Researcher: An arginine on one of the target's loops draws side chains from both CDR1 and CDR3 of this nanobody. The target is a YlxR family protein from Chloroflexota, possibly just one domain of it.

Target: MSPKKKHRPQRTCIACREVKDKQALLRIVRTSEQRIVVDETGKAQGRGAYLCKQVACWQKALDRGIIGRALKAPLTDQDAEALRQYASEIL

Starting nanobody: QVQLQESGGGLVQAGGSLRLSCAASGNIDSDDIMGWYRQAPGKEREFVAAIDSDGITDYADSVKGRFTISRDNAKNTVYLQMNSLKPEDTAVYYCASIQSGYWGQGTQVTVSS

The predicted pose of the binder on its target:
Amino acid sequence: MSPKKKHRPQRTCIACREVKDKQALLRIVRTSEQRIVVDETGKAQGRGAYLCKQVACWQKALDRGIIGRALKAPLTDQDAEALRQYASEIL
Amino acid sequence: QVQLQESGGGLVQAGGSLRLSCAASGNIDSDDIMGWYRQAPGKEREFVAAIDSDGITDYADSVKGRFTISRDNAKNTVYLQMNSLKPEDTAVYYCASIQSGYWGQGTQVTVSS
């Protein structure tokens, strides 16, 4: 109870549905311009969702329309390509 | 801040049914994906069911055909109808706001044979 309360917030990956510590996940965010981008600080304004730092989760989310439904905005080809590139370079 | 309060748990014989409710209060995002998770003693919390704001549902394989998730956005309430219950469904069931990261306190479901 007490040590967990200290600073281990948890979130759910929208692809695999697993619950993980927030720092084990990457946040994606819909900006005010309706763009979908990675939120590397975790502090960007806008509707957000979380994904595991695993290529499999990113591939599933990008292939199945999960991101657009979660963020209530269409995932444009431009944003999808940027997200795919992020996953290939950083993950 | 959001609070999630589960109810409807209890003791039921195998083959029976229970309906869980999850009432949300506070600054609720009606567009959030809502879900049910469960945790049996000595096991990790596992996914049971999810429903998005458009009513699209997703289920764990172990509960497909037996459990139905639904939501009433006007009442900020999510339901889990559990039919054909089995002893292996025994667990604490948690409601979650998946994108916002809020959790309820859990409600115990015990299925006896």

How do the two meet?

Modeller: All structures and binding outcomes here come from prediction, not measurement. Numbering runs sequentially along each chain, without an antibody scheme. That arginine is R47, in a basic site that also includes R17, R69 and K72. The binder brings aspartates toward this charge, while its framework residues Y37, F47 and W103 lie against the target's R17 and V19.

Researcher: Take the starting design as the baseline. What do D to S at position 29 and Q to D at position 99 do?

Modeller: The binder's D29, in CDR1, forms a salt bridge with the target's R47. Q99, in CDR3, hydrogen-bonds to R47 and the backbone of G48 and A70. Predicted binding is greatly reduced, with no reliable docking. The shorter aspartate cannot donate hydrogen bonds as glutamine does, but either swap could be responsible.

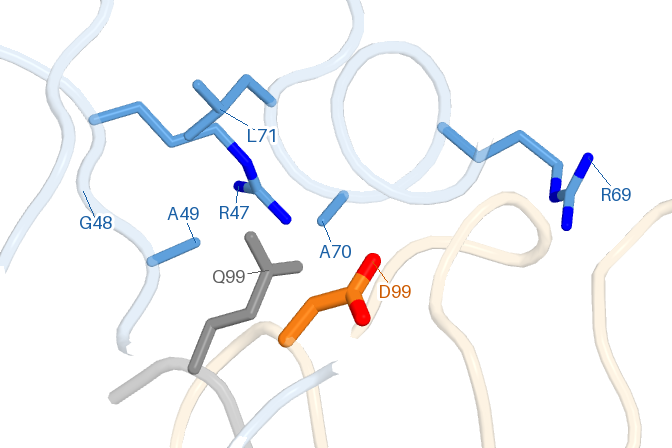
Q to D at position 99 near target R47, G48 and A70, with the old side chain gray, the new one orange and target residues blue. These views use one predicted model apiece and draw its polar contacts as dashes; the text goes by what most predictions agree on, which may be fewer bonds.

Researcher: And I to N at position 33 with D to N at position 58?

Modeller: I33 in CDR1 rests on the target's A70, and D58 in CDR2 pairs with its R17. The variant ranks far worse and its placement is uncertain. It gives up both a hydrophobic side chain and a charge, and either loss may matter.

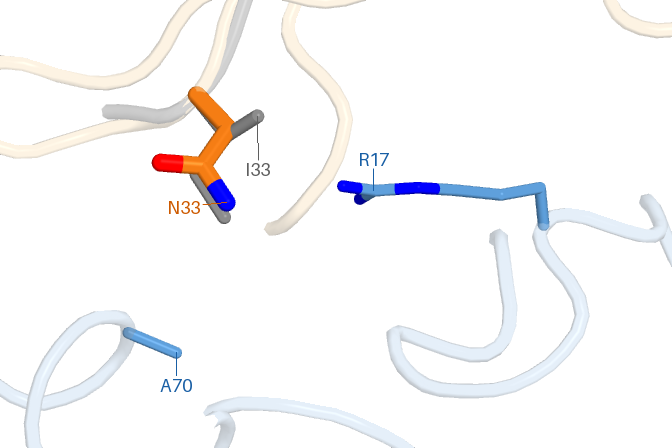
I to N at position 33, laid onto the baseline pose, with target R17 and A70.

Researcher: What about I to F at position 98?

Modeller: I98, in CDR3, sits against the target's T12. Predicted binding is improved, making this the new baseline. F98 reaches both T12 and R17, probably because a broad ring can lie along an arginine side chain. Elsewhere, the binder's D32 gains a salt bridge to R47, while D52 pairs with R69 and I56 leans on it.

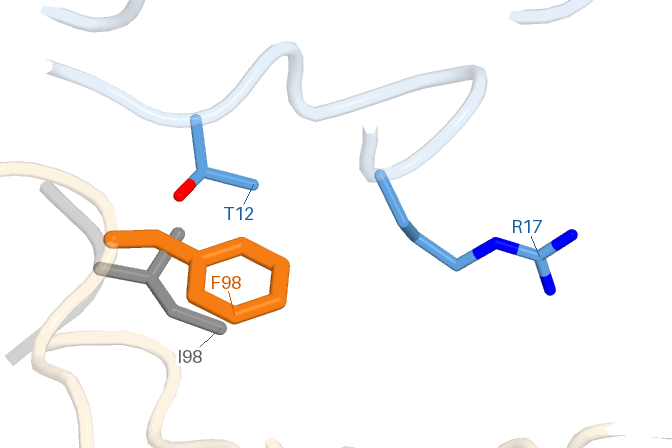
I to F at position 98, with target T12 and R17.

Researcher: Next, D to E at position 52?

Modeller: D52, in CDR2, makes that new salt bridge to R69. The swap ranks far worse, without a dependable pose. Since the charge is the same, the extra length may fit poorly in this particular background.

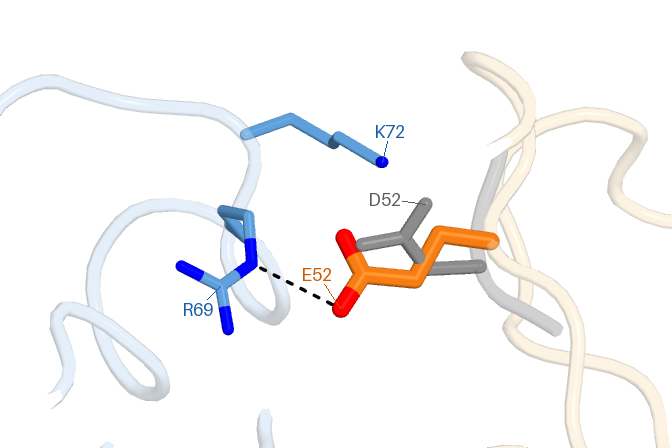
D to E at position 52, with target R69 and K72.

Researcher: Suppose D to E at position 52 comes with D to E at position 31.

Modeller: D52 pairs with R69, while D31 in CDR1 touches the target's K72 and makes a backbone hydrogen bond to R47. Predicted binding falls sharply and the docking is unsettled. E52 alone does as much, so this says little about E31.

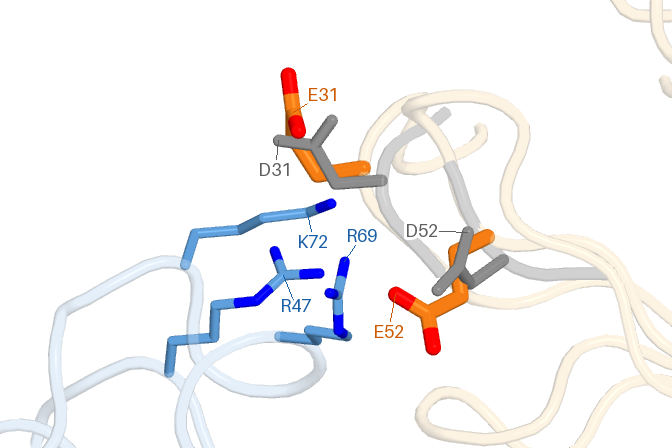
D to E at positions 31 and 52, with target R47, R69 and K72.

Researcher: How about D to G at position 32 and S to R at position 53?

Modeller: D32 forms a salt bridge with R47, and S53 hydrogen-bonds to K72. This pair ranks far worse, and no clear complex emerges. Removing an acid and adding a base both seem ill suited to a positive surface, though their effects cannot be separated.

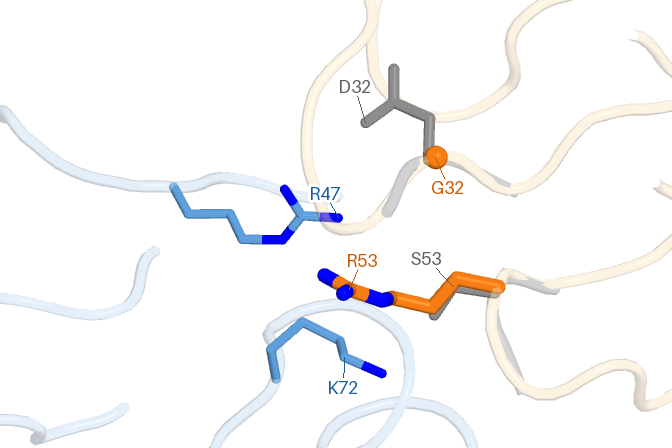
S to R at position 53 and D to G at position 32, laid onto the baseline pose, with target R47 and K72.

Researcher: What if D to E at position 52 joins F to M at position 98?

Modeller: D52 pairs with R69, and F98 covers T12 and R17. Predicted binding is essentially unchanged, so the baseline stays. E52 keeps the salt bridge, and M98 touches both of the ring's partners, adding a backbone hydrogen bond to T12. The binder's Y37 and W103 also reach T12, while the salt bridges from D32 and D54 disappear. Flexible methionine may let the interface shift enough to accommodate E52.

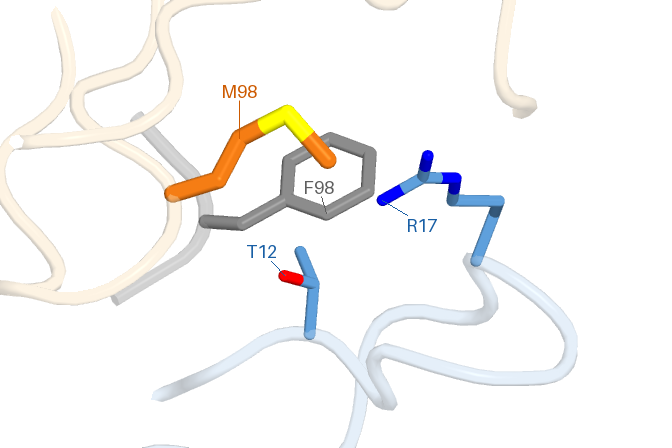
F to M at position 98, with target T12 and R17.

Researcher: And D to G at position 31 with G to A at position 101?

Modeller: D31 contacts R47 and K72, whereas G101 in CDR3 only grazes the target's Q10 and R11. The result ranks far worse, with no trustworthy pose. Losing the side chain against K72 could explain it, as could restricting a glycine's backbone freedom.

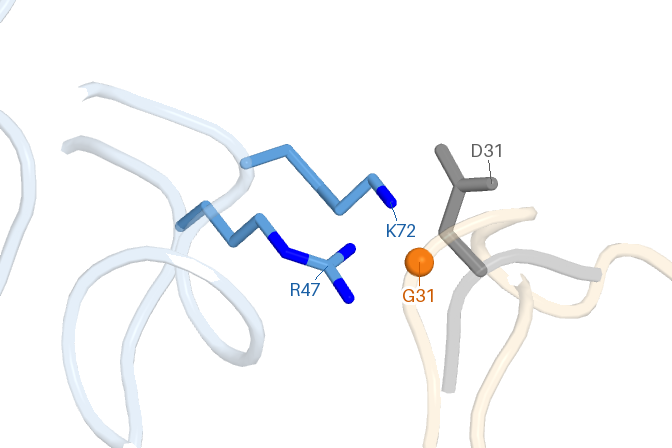
D to G at position 31, laid onto the baseline pose, with target R47 and K72.

Researcher: What does S to D at position 100 do?

Modeller: S100, in CDR3, just brushes the target's R11. Predicted binding is reduced. D100 gets no firmer hold on R11, while D32 loses its salt bridge to R47 and Q99 its hydrogen bond to G48. The cost in this background seems indirect.

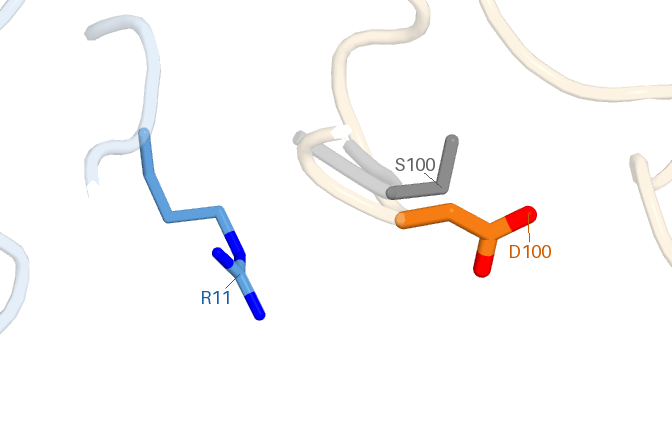
S to D at position 100, with target R11.

Researcher: Consider D to N at both positions 29 and 58.

Modeller: These aspartates pair with R47 and R17 respectively. The variant ranks far worse and cannot be placed with confidence. Asparagine keeps roughly the same shape, which suggests that charge matters at one or both positions.

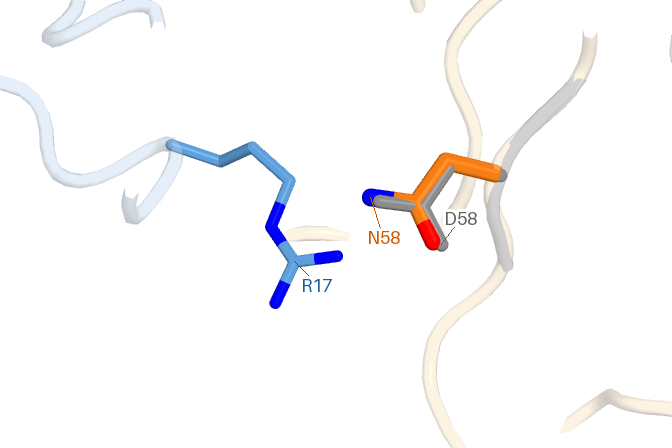
D to N at position 58, laid onto the baseline pose, with target R17.

Researcher: And D to E at position 29 alone?

Modeller: D29 has its salt bridge to R47. Predicted binding is greatly reduced, leaving the pose in doubt. Perhaps the longer acid sits badly among its present neighbors, but there are no reliable contacts to explain it.

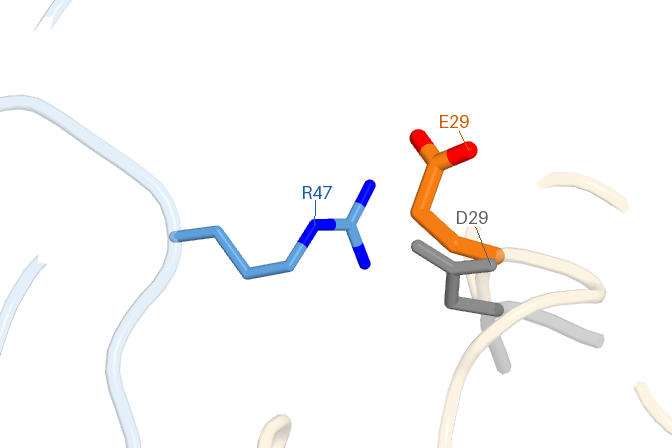
D to E at position 29, with target R47.

Researcher: What about D to E at position 29 with D to Y at position 31?

Modeller: Both aspartates engage R47, and D31 also touches K72. This variant ranks better and becomes the baseline. E29 has no lasting target contact, but Y31 lies against R47 and K72. F98 gains a backbone-to-backbone hydrogen bond with T12, although it leaves R17, I56 leaves R69 and D32 loses its salt bridge. Since E29 alone ranks far worse, tyrosine makes the difference here, plausibly by offering its aromatic face to the long, positive side chains.

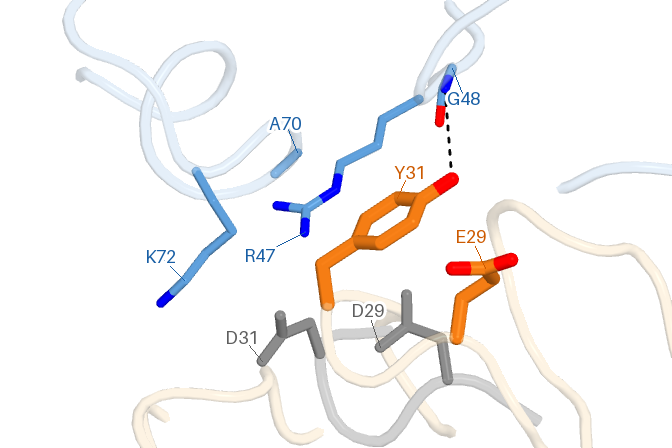
D to Y at position 31 and D to E at position 29, with target R47, G48, A70 and K72.

Researcher: How does Q to E at position 99 fare?

Modeller: Q99 touches the target's A49, hydrogen-bonds to the backbone of G48 and A70, and bonds to R11 through its own backbone. Predicted binding drops steeply. E99 keeps the R11 bond but turns to a salt bridge with the target's R27, lying against G48 and Y50. The bonds to the G48 and A70 backbone vanish, probably because they need glutamine's amide as a donor.

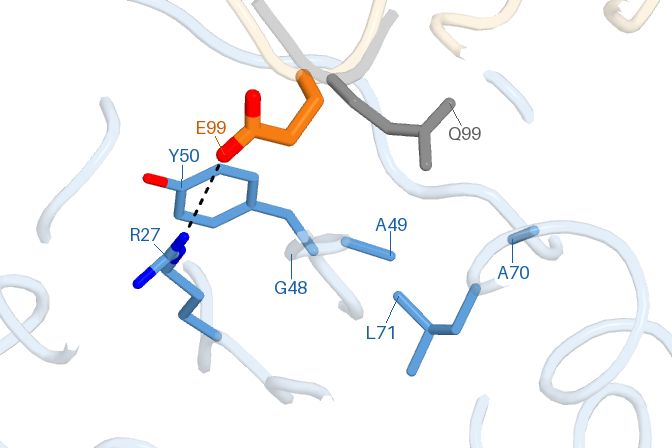
Q to E at position 99, with target R27, G48, Y50 and A70.

Researcher: Then D to G at position 58 with G to V at position 101?

Modeller: D58 rests on R17 and pairs with its charge, while G101 scarcely meets Q10 and R11. The combination ranks far worse, with no settled docking. The missing acid may be responsible, or a branched side chain may strain CDR3.

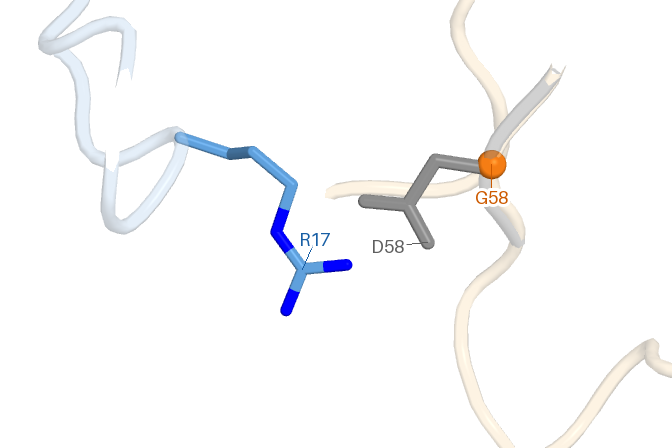
D to G at position 58, laid onto the baseline pose, with target R17.

Researcher: What happens with D to G at position 54 and S to D at position 100?

Modeller: D54, in CDR2, forms a salt bridge with K72, and S100 skims R11. Predicted binding is improved, and both swaps enter the baseline. G54 makes no persistent contact and D100 still only skims R11, but I56 returns to R69, F98 returns to R17, and Q99 hydrogen-bonds to R47. Glycine may let CDR2 settle more comfortably. Still, neither swap is isolated on this baseline, so the gain belongs to the pair.

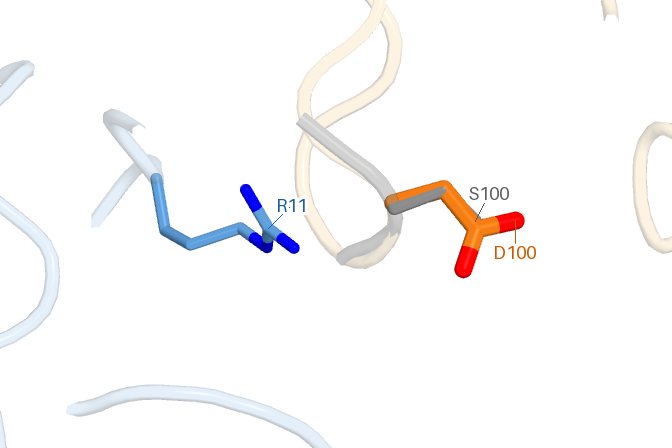
S to D at position 100, with target R11.

Researcher: And D to V at position 58 with G to K at position 101?

Modeller: D58 holds R17, and G101 sits at the edge of Q10 and R11. It ranks far worse, and the complex is poorly defined. Valine cannot make the salt bridge and lysine brings positive charge near R11, so either could hurt.

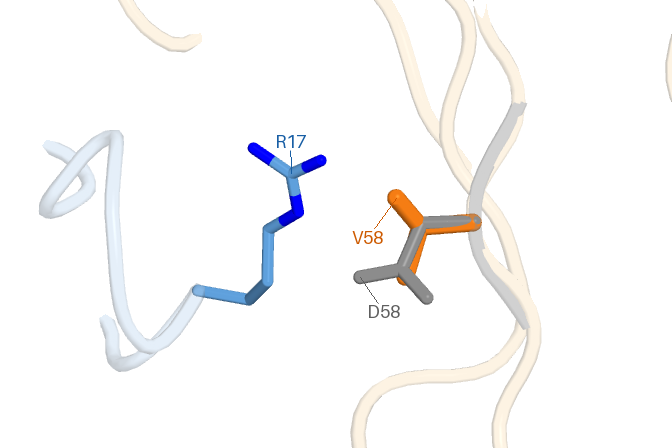
D to V at position 58, laid onto the baseline pose, with target R17.

Researcher: What about Y to K at position 31?

Modeller: Y31 lies against R47 and K72. Predicted binding is much reduced. K31 makes a backbone hydrogen bond to R47 and still touches K72, but puts its own positive charge close to that lysine's. Repulsion and the lost ring are the likely costs.

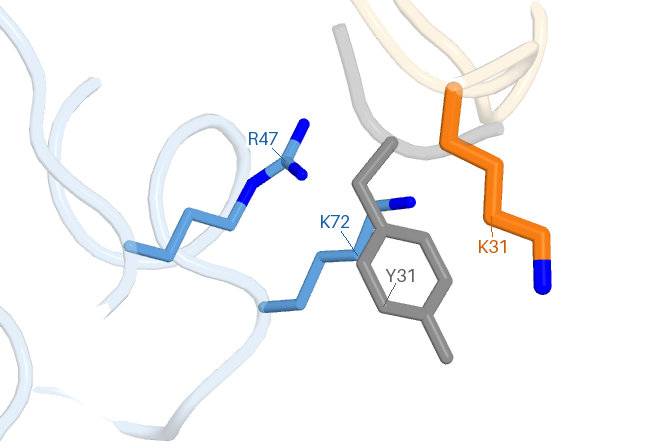
Y to K at position 31, with target R47 and K72.

Researcher: And Y to V at position 31 with S to V at position 53?

Modeller: Y31 spans R47 and K72, while S53 now has only glancing contact with R69 and K72. The variant ranks far worse and has no convincing pose. Valine may be too short to replace the ring, though V53 could also contribute.

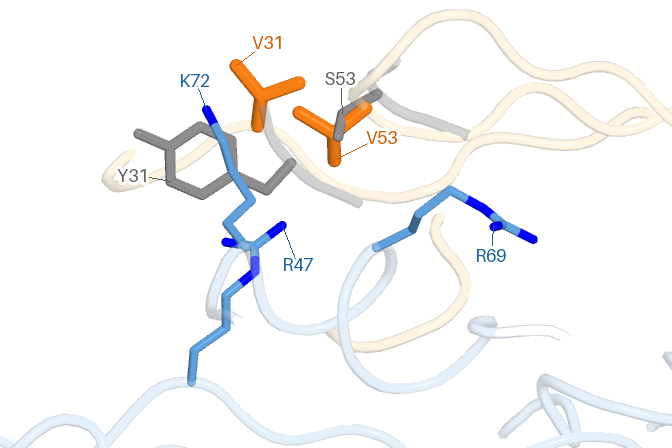
Y to V at position 31 and S to V at position 53, with target R47, R69 and K72.

Researcher: What does F to H at position 98 do?

Modeller: F98 covers T12 and R17, with a backbone hydrogen bond to T12. Predicted binding is greatly reduced, and the docking becomes unreliable. Histidine is aromatic but smaller and more polar. Given that methionine is tolerated alongside E52, hydrophobic bulk probably matters more here than a ring.

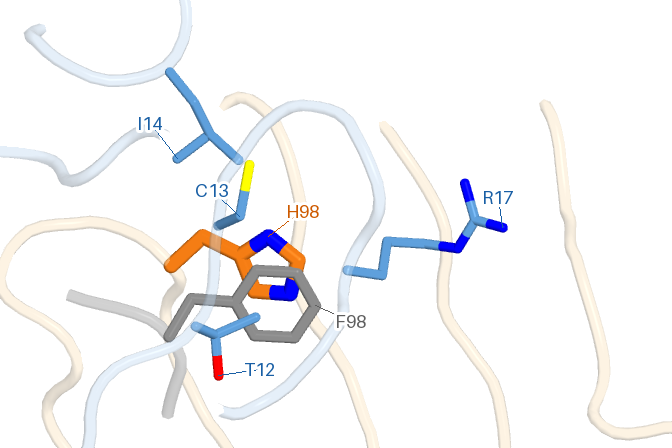
F to H at position 98, with target T12, C13, I14 and R17.

Researcher: Which design comes out best overall?

Modeller: The baseline carrying E29, Y31, G54, F98 and D100. It ranks far better than the start, and its predicted interface is confident.

Final nanobody: QVQLQESGGGLVQAGGSLRLSCAASGNIESYDIMGWYRQAPGKEREFVAAIDSGGITDYADSVKGRFTISRDNAKNTVYLQMNSLKPEDTAVYYCASFQDGYWGQGTQVTVSS

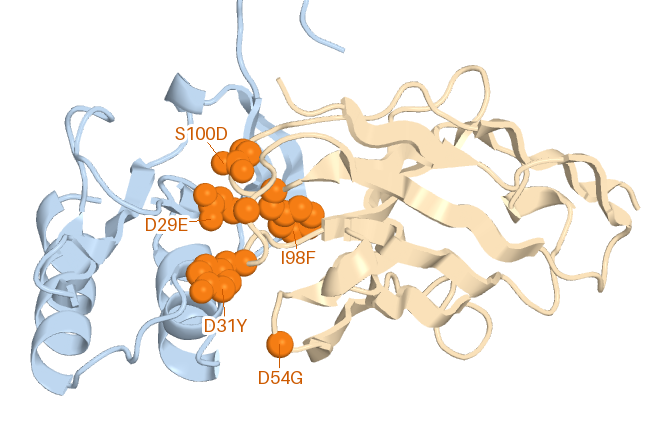
The whole final complex, with the target pale blue, the binder pale orange and the side chains that differ from the start as orange spheres.

Researcher: So what does this target want from a binder?

Modeller: The predictions favor broad side chains against its basic residues: a tyrosine at binder position 31 for R47 and K72, and a large hydrophobic residue at 98 for T12 and R17. They favor glutamine at 99, whose amide can bond to the backbone of G48 and A70. Around these, the binder's I33 meets I14, I56 meets R69, and the framework's Y37, F47 and W103 cover R17 and V19.

They also favor acids in particular places, with D52 facing R69 and D58 facing R17. Every variant lacking D58 ranks far worse, though each carries another swap. The same caveat applies to keeping G101.

The predictions argue against lysine at 31, histidine at 98 and an acid at 99, so adding negative charge is no general recipe, even on this positive surface. E29, E52 and D100 each rank worse alone yet are tolerated in other combinations, so a swap is best judged together with the rest of the design.